The target is the cell division protein SepF from Fusobacterium.

Target sequence: MDCEIAFFKPERFEECLKYVGYLKENKYVHINLADVEENTKKRIMDFLSGAMFIQEGKIIYLGENIICTVPKNGKYFLEYENKLSKKDYPGSYDEEEEIIPIFRK

Starting nanobody, numbered sequentially along the chain: QVQLVESGGGLVQAGGSLRLSCAASGFTVSDKFIYWYRQAPGKEREWVAAIFGDVDFTEYADSVKGRFTISRDNAKNTVYLQMNSLKPEDTAVYYCYVNLRGAYWGQGTQVTVSA

Folding the sequences together gives this model.
């Protein structure tokens, strides 16, 4: 299926491994984490943060259980603050400071 | 205290192989992204490979795909980079890297590939 954004609601961590493929194809990935337990959610966030580092993308936080990955040079508009999600994720501070853009490949 | 120590570098002829090790302390490699980077003389540090924790997720830069393999030994808290079919262009200082609320780099290990 040819799309610019894919929407997922994983129940298990292993379902998230394929999301990196979408980012390599310059696609956005919208992820609803409501059906995973807290330990799995943290593992998913660690995985996605690390993958975004390689792909030079970023994660935007849309709610307590809703995130979207943005591909390299992806455009978006976010009217509300991302601060609501930072305290739940160890790497969020680095992403907010735009440290990722200095990691050229 | 987070520390990464690379080893296994050396001089090798083109077509040869080396295995690099990154011994980690102060954190557990099994649940983190661990990366290999390299820096050739006069060039910027470039990403080479990455592995995530306790699953079979690995990624490679296009220039090394098919020749390099990243792996881990959780009992030794160590990540490896198996480098096969080495080319002179692979000559660089190789670093391992982890982000744990801050950037942590090893000291690097020199790999020199002679023609």
């Amino acid at each position: 299926m040819d799309c610019e954004i894919a929407f997922f609601k994983p129940e298990r961590f292993e379902e998230c491994l394929k999301y990196v493929g979408y980012l390599k194809e310059n696609k956005y990935v919208h992820i609803n984490l409501a059906d995973v337990e807290e330990n799995t959610k943290k593992r998913i966030m660690d995985f996605l943060s690390g993958a975004m580092f390689i792909q030079e993308g970023k994660i935007i936080y849309l709610g307590e259980n809703i995130i979207c990955t943005v591909p390299k040079n992806g455009k978006y508009f976010l009217e509300y603050e991302n601060k609501l999600s930072k305290k739940d994720y160890p790497g969020s501070y680095d992403e907010e400071e735009e440290i990722i853009p200095i990691f050229r490949k | 205290q987070v520390q990464l120590v690379e080893s296994g570098g050396g001089l090798v002829q083109a077509g040869g192989s080396l295995r690099l090790s990154c011994a980690a302390s102060g954190f557990t490699v099994s649940d983190k992204f661990i990366y290999w980077y390299r820096q050739a003389p006069g060039k910027e540090r470039e990403w080479v490979a990455a592995i995530f924790g306790d699953v079979d997720f690995t990624e490679y830069a296009d220039s090394v795909k098919g020749r390099f393999t990243i792996s881990r030994d959780n009992a030794k808290n160590t990540v490896y980079l198996q480098m096969n079919s080495l080319k002179p262009e692979d000559t660089a200082v190789y670093y391992c890297y982890v982000n744990l609320r801050g950037a942590y780099w090893g000291q690097g290990t020199q790999v020199t590939v002679s023609a």

Nothing here rests on binding measurements; every structure and effect is a prediction.

In the first trial, A50K, D54Q and V55I, all in the binder's CDR2, sharply lowered predicted binding. The starting design's Asp54 formed a salt bridge with target Arg43, Val55 rested on Phe13, and Ala50 grazed Ile54. The variant could not be placed reliably. Losing the charge pair or crowding lysine against hydrophobic Ile54 may have contributed.

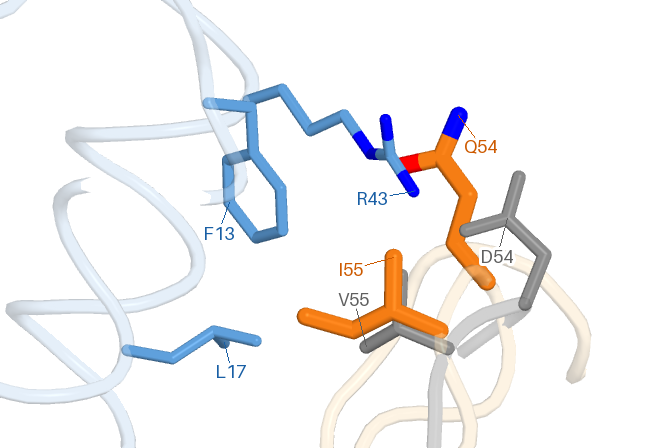
V55I and D54Q near target Phe13, Leu17 and Arg43, overlaid on the earlier pose, with old side chains gray, new ones orange and target residues blue. Throughout, dashed lines are the polar contacts of just the one model drawn; the text counts only contacts that most of the models share.

The next trial evaluated F33W in CDR1, giving a tighter predicted binder that became the reference. Phe33 had lain against target Phe47, Gly50 and Ala51. Trp33 kept those contacts, reached Ile54 and added hydrogen bonds to the backbone of Asp46 and Phe47. Small glycine and alanine leave a helix backbone exposed, which probably suited tryptophan's broad ring and NH donor.

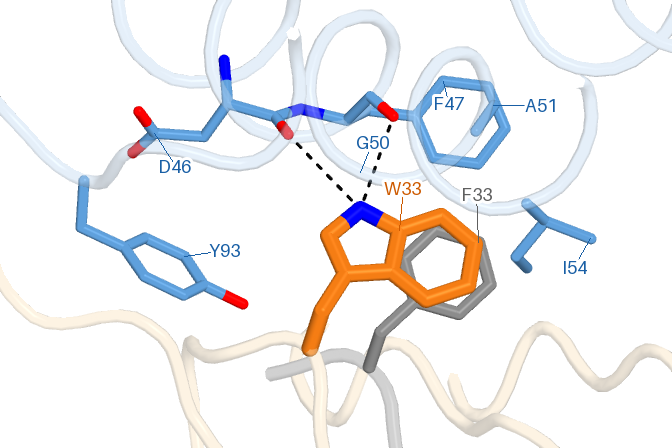
F33W beside target Asp46, Phe47, Gly50, Ala51 and Ile54.

Swapped into the reference, K32F, L100M and R101I severely impaired predicted binding. Binder Lys32 and Leu100 had no stable contacts, and Arg101 in CDR3 only brushed target Tyr93 and Glu95. No dependable pose emerged, and such sparse contacts do not explain why.

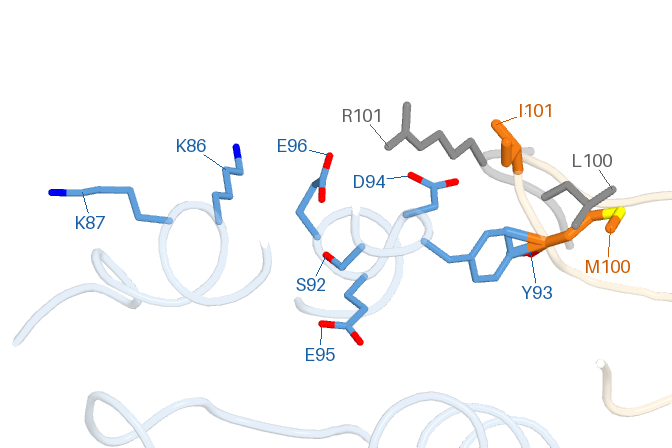
R101I and L100M near target Tyr93, Asp94 and Glu95.

Next, K32R, A50R and Y97H greatly lowered predicted binding. Binder position 32 stayed out of contact. Arg50 kept alanine's contact with target Ile54 and hydrogen-bonded to the backbone of Gly50 and Ala51, but the pose moved and Trp33 left Ile54. In CDR3, His97 lost tyrosine's packing against target Phe53. The new hydrogen bonds apparently could not compensate for the lost aromatic packing.

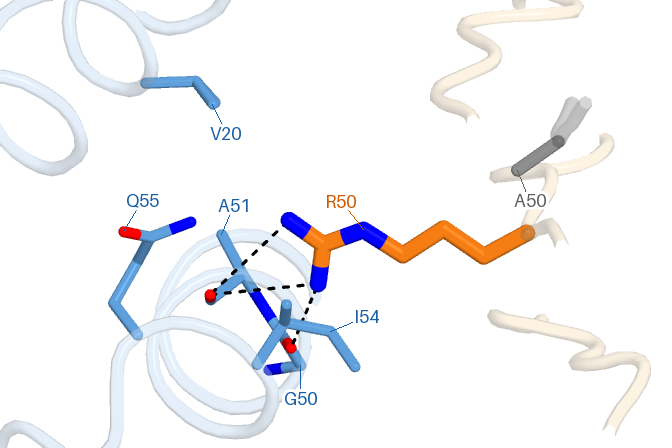
A50R beside target Gly50, Ala51 and Ile54.

Evaluating W33Y, N99Q and R101I gave a far looser predicted binder, with no reliable pose. Binder Asn99 and Arg101 had only skimmed the target loop around Tyr93. Trp33 had much more to lose, and tyrosine's smaller ring and differently placed donor may not have reproduced its fit.

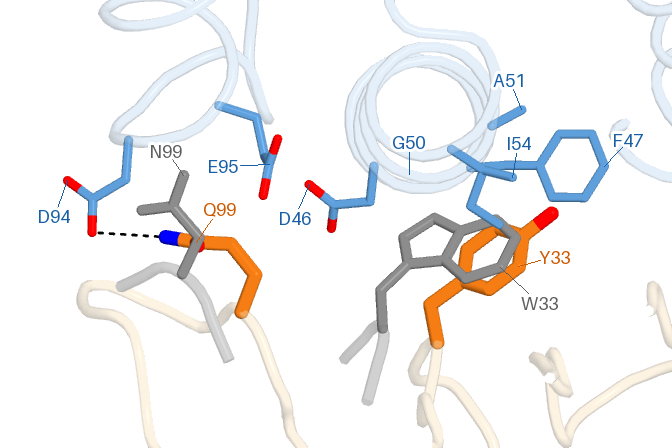
W33Y and N99Q with target Asp46, Phe47, Gly50, Asp94 and Glu95.

Introduced into the reference, W33F, V55S and R101G impaired predicted binding. Binder Phe33 retained tryptophan's packing but, lacking a donor, lost both hydrogen bonds. Ser55 merely grazed target Phe13, where valine had packed, and Gly101 lost arginine's faint loop contacts. The pose shifted, bringing binder Phe52 against target Arg43, evidently too little to offset the losses.

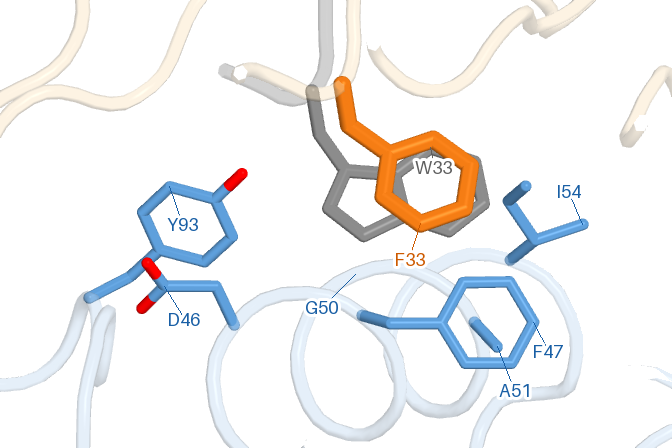
W33F beside target Asp46, Phe47, Gly50 and Ile54.

Together, K32Y, W33F and R101E lowered predicted binding steeply, leaving no trustworthy pose. Binder Lys32 had no lasting contact to lose, but Trp33's donor was again removed. Putting glutamate at binder position 101, near target Glu95, may also have introduced repulsion.

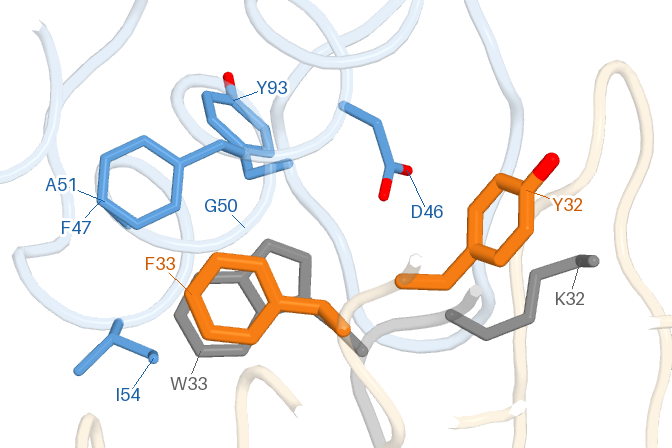
W33F and K32Y near target Asp46, Phe47, Gly50 and Ala51.

The change evaluated next was F57L in CDR2, and the result was a much looser predicted binder. Phe57 had spanned target Leu17, Val20 and Phe47; leucine reached only Phe47. Binder Val55 also left Phe13 and Trp33 lost its bond to Asp46, although Arg101 gained target Pro90. This isolated change suggested that the large ring both filled a hydrophobic patch and steadied its neighbors.

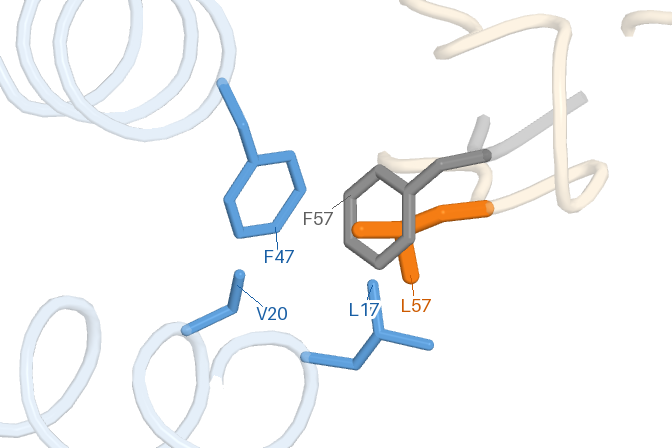
F57L against target Leu17, Val20 and Phe47.

Placed in the reference, Y35K, F57D and G102Y badly impaired predicted binding, and no pose was convincing. Tyr35 in CDR1 had hydrogen-bonded to the backbone of target Gly50 and leaned on Phe53 and Ile54, while binder Gly102 had no regular partner. Lys35 and Asp57 both put charges against nonpolar surfaces, where shedding water was probably costly.

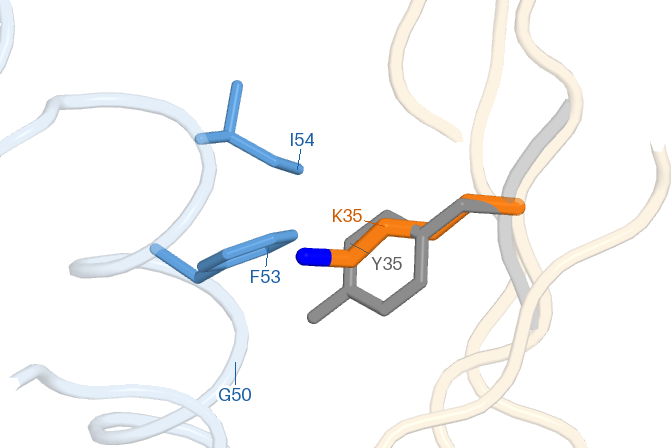
Y35K near target Gly50, Phe53 and Ile54, overlaid on the earlier pose.

In another trial, W33L, Y35K and E59Y sharply lowered predicted binding, again without a reliable pose. Besides placing lysine near target Phe53, they removed binder Trp33's ring and the salt bridge from Glu59 in CDR2 to target Lys24. Their separate effects could not be distinguished.

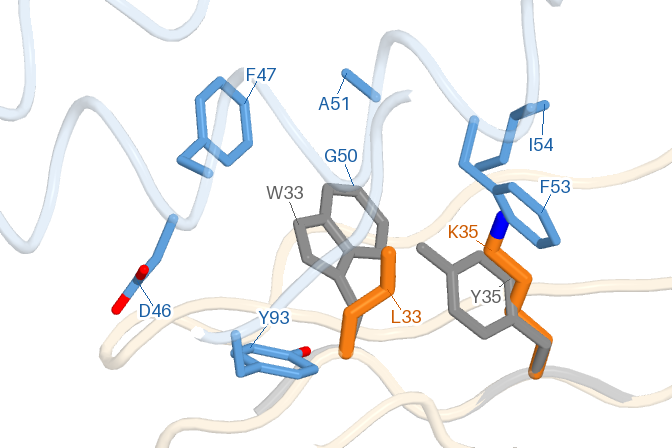
W33L and Y35K near target Phe47, Gly50, Phe53 and Ile54, overlaid on the earlier pose.

The evaluation of Y35R, A50D and G102P yielded a far looser predicted binder that could not be positioned with confidence. Binder Tyr35 and Ala50 had both packed against target Ile54, a poor neighbor for two charges. Proline at the previously contact-free position 102 may also have constrained CDR3.

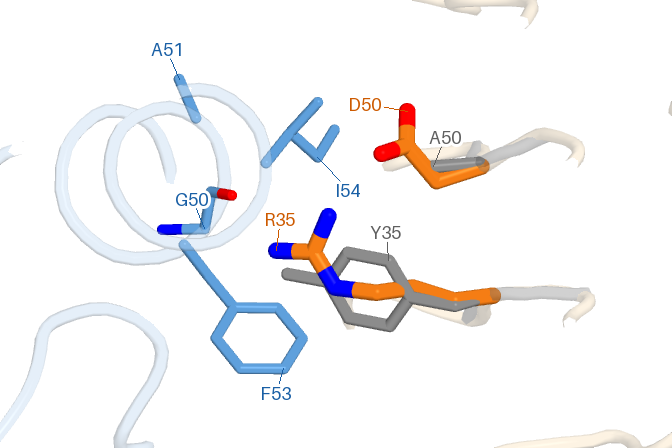
Y35R and A50D near target Gly50, Phe53 and Ile54, overlaid on the earlier pose.

Swapped into the reference, K32Y, F57V and R101N strongly impaired predicted binding. Binder Tyr32 and Asn101 found no stable partners, and the pose shifted, bringing Glu59 against target Ile54. Val57, like leucine before it, kept Phe47 but lost Leu17 and Val20, again suggesting an underfilled patch.

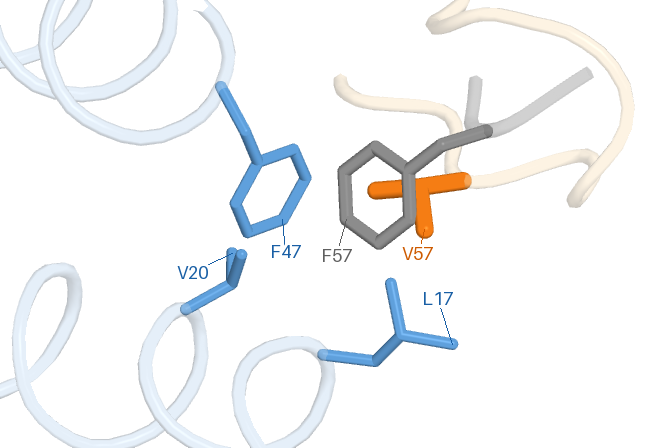
F57V against target Leu17, Val20 and Phe47.

On its own, F57M lowered predicted binding, though less drastically than F57L. Methionine held target Leu17 and Phe47 but missed Val20, and binder Trp33 lost its bond to Asp46. The longer, flexible chain seemed to cover part of what the ring had covered.

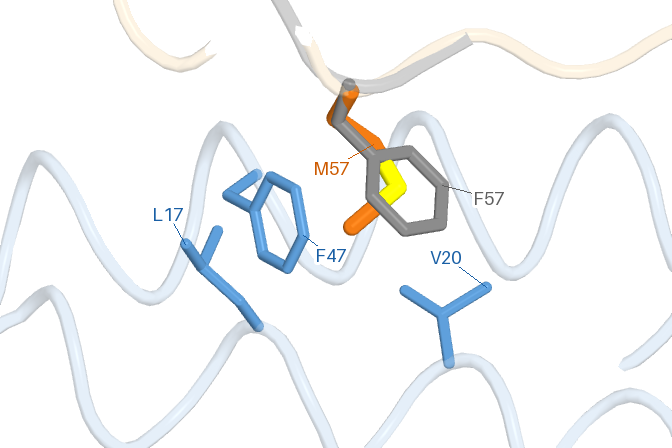
F57M against target Leu17, Val20 and Phe47, with the old binder overlaid on the new pose.

Evaluated together, Y35G, E59Q and N99K gave a tighter predicted binder, and all three were carried forward. Binder Gly35 surrendered tyrosine's contacts, but Lys99, where asparagine had made only glancing contact, hydrogen-bonded to target Ser49 and lay against Gly50 and Phe53. Gln59 exchanged the Lys24 salt bridge for a hydrogen bond and packed against Val20. The pose shifted: binder Ala103 and Trp105 reached Phe53, while Trp33 lost its Asp46 bond. Removing tyrosine may have made room for this arrangement, though no change was isolated. Tyr35 was thus dispensable here, so the earlier losses with lysine or arginine may have reflected their charge or the accompanying changes.

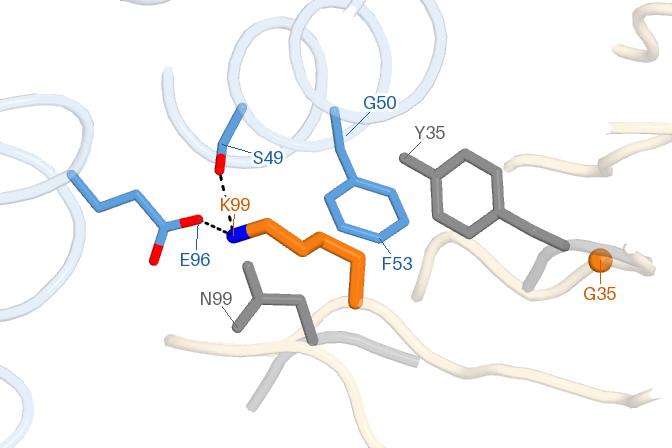
N99K and Y35G near target Ser49, Gly50 and Phe53, with the old binder overlaid on the new pose.

Added to this reference, V29F, K32Y and G102R boosted predicted binding and were all kept. Binder Tyr32 packed against target Asp46, a contact lysine had lacked. Position 29 remained out of contact, and Arg102 lost glycine's slight touch on target Glu96. Tyr32 was a plausible contributor, but it had also appeared in two losing variants, so any benefit may have depended on the shifted pose.

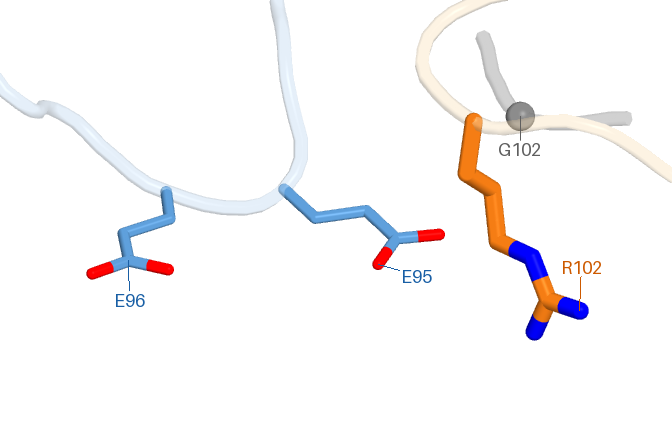
G102R near target Glu95 and Glu96.

Here Y32F, W33F and K99N greatly lowered predicted binding. Binder Phe32 still met target Asp46, but Phe33 lost the hydrogen bond to Phe47, and Asn99 kept Ser49 and Gly50 while losing Phe53. The pose moved, separating binder Val55 from Phe13 and Gln59 from Val20. New contacts elsewhere, including a salt bridge from binder Asp31 to target Arg43, apparently fell short of replacing these.

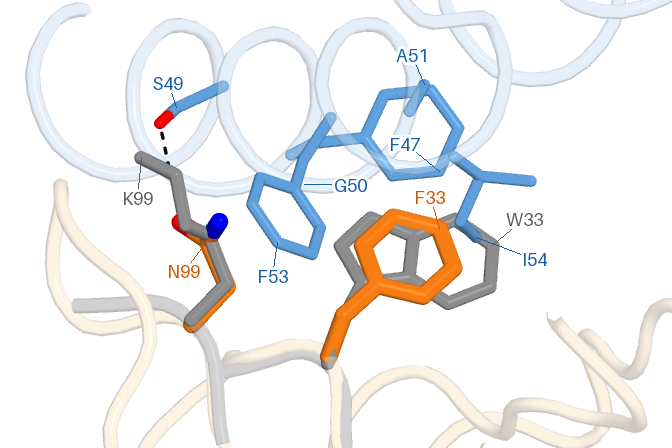
W33F and K99N near target Phe47, Ser49, Gly50 and Phe53, with the old binder overlaid on the new pose.

The best design carried V29F, K32Y, F33W, Y35G, E59Q, N99K and G102R. It had a confidently modelled interface and was predicted to bind far better than the start.

Its sequence: QVQLVESGGGLVQAGGSLRLSCAASGFTFSDYWIGWYRQAPGKEREWVAAIFGDVDFTQYADSVKGRFTISRDNAKNTVYLQMNSLKPEDTAVYYCYVKLRRAYWGQGTQVTVSA

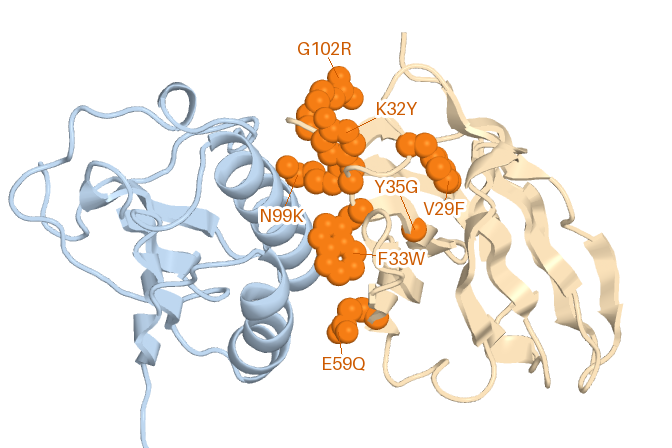
The whole final complex, target pale blue and binder pale orange, with side chains that differ from the start as orange spheres.

The predictions favor a binder that covers SepF's hydrophobic helical surface with large rings. The firmest evidence is for tryptophan at binder position 33, lying over target Gly50 and Ala51 and bonding to Phe47's backbone, and phenylalanine at 57, spanning Leu17, Val20 and Phe47. Binder Phe52 and Val55 cover target Phe13, Trp47 covers Ile54, and Tyr37, Tyr97, Ala103 and Trp105 surround Phe53.

With support only from combined changes, the predictions also favor binder Lys99 alongside Gly35, Tyr32 against target Asp46, Gln59 facing Lys24, and retaining Asp54 opposite Arg43. They disfavor smaller side chains at binder positions 33 and 57 and, more tentatively, charges at 35 or 50, beside target Ile54. Every variant replacing binder Arg101 also fared worse, though that change was never tested alone.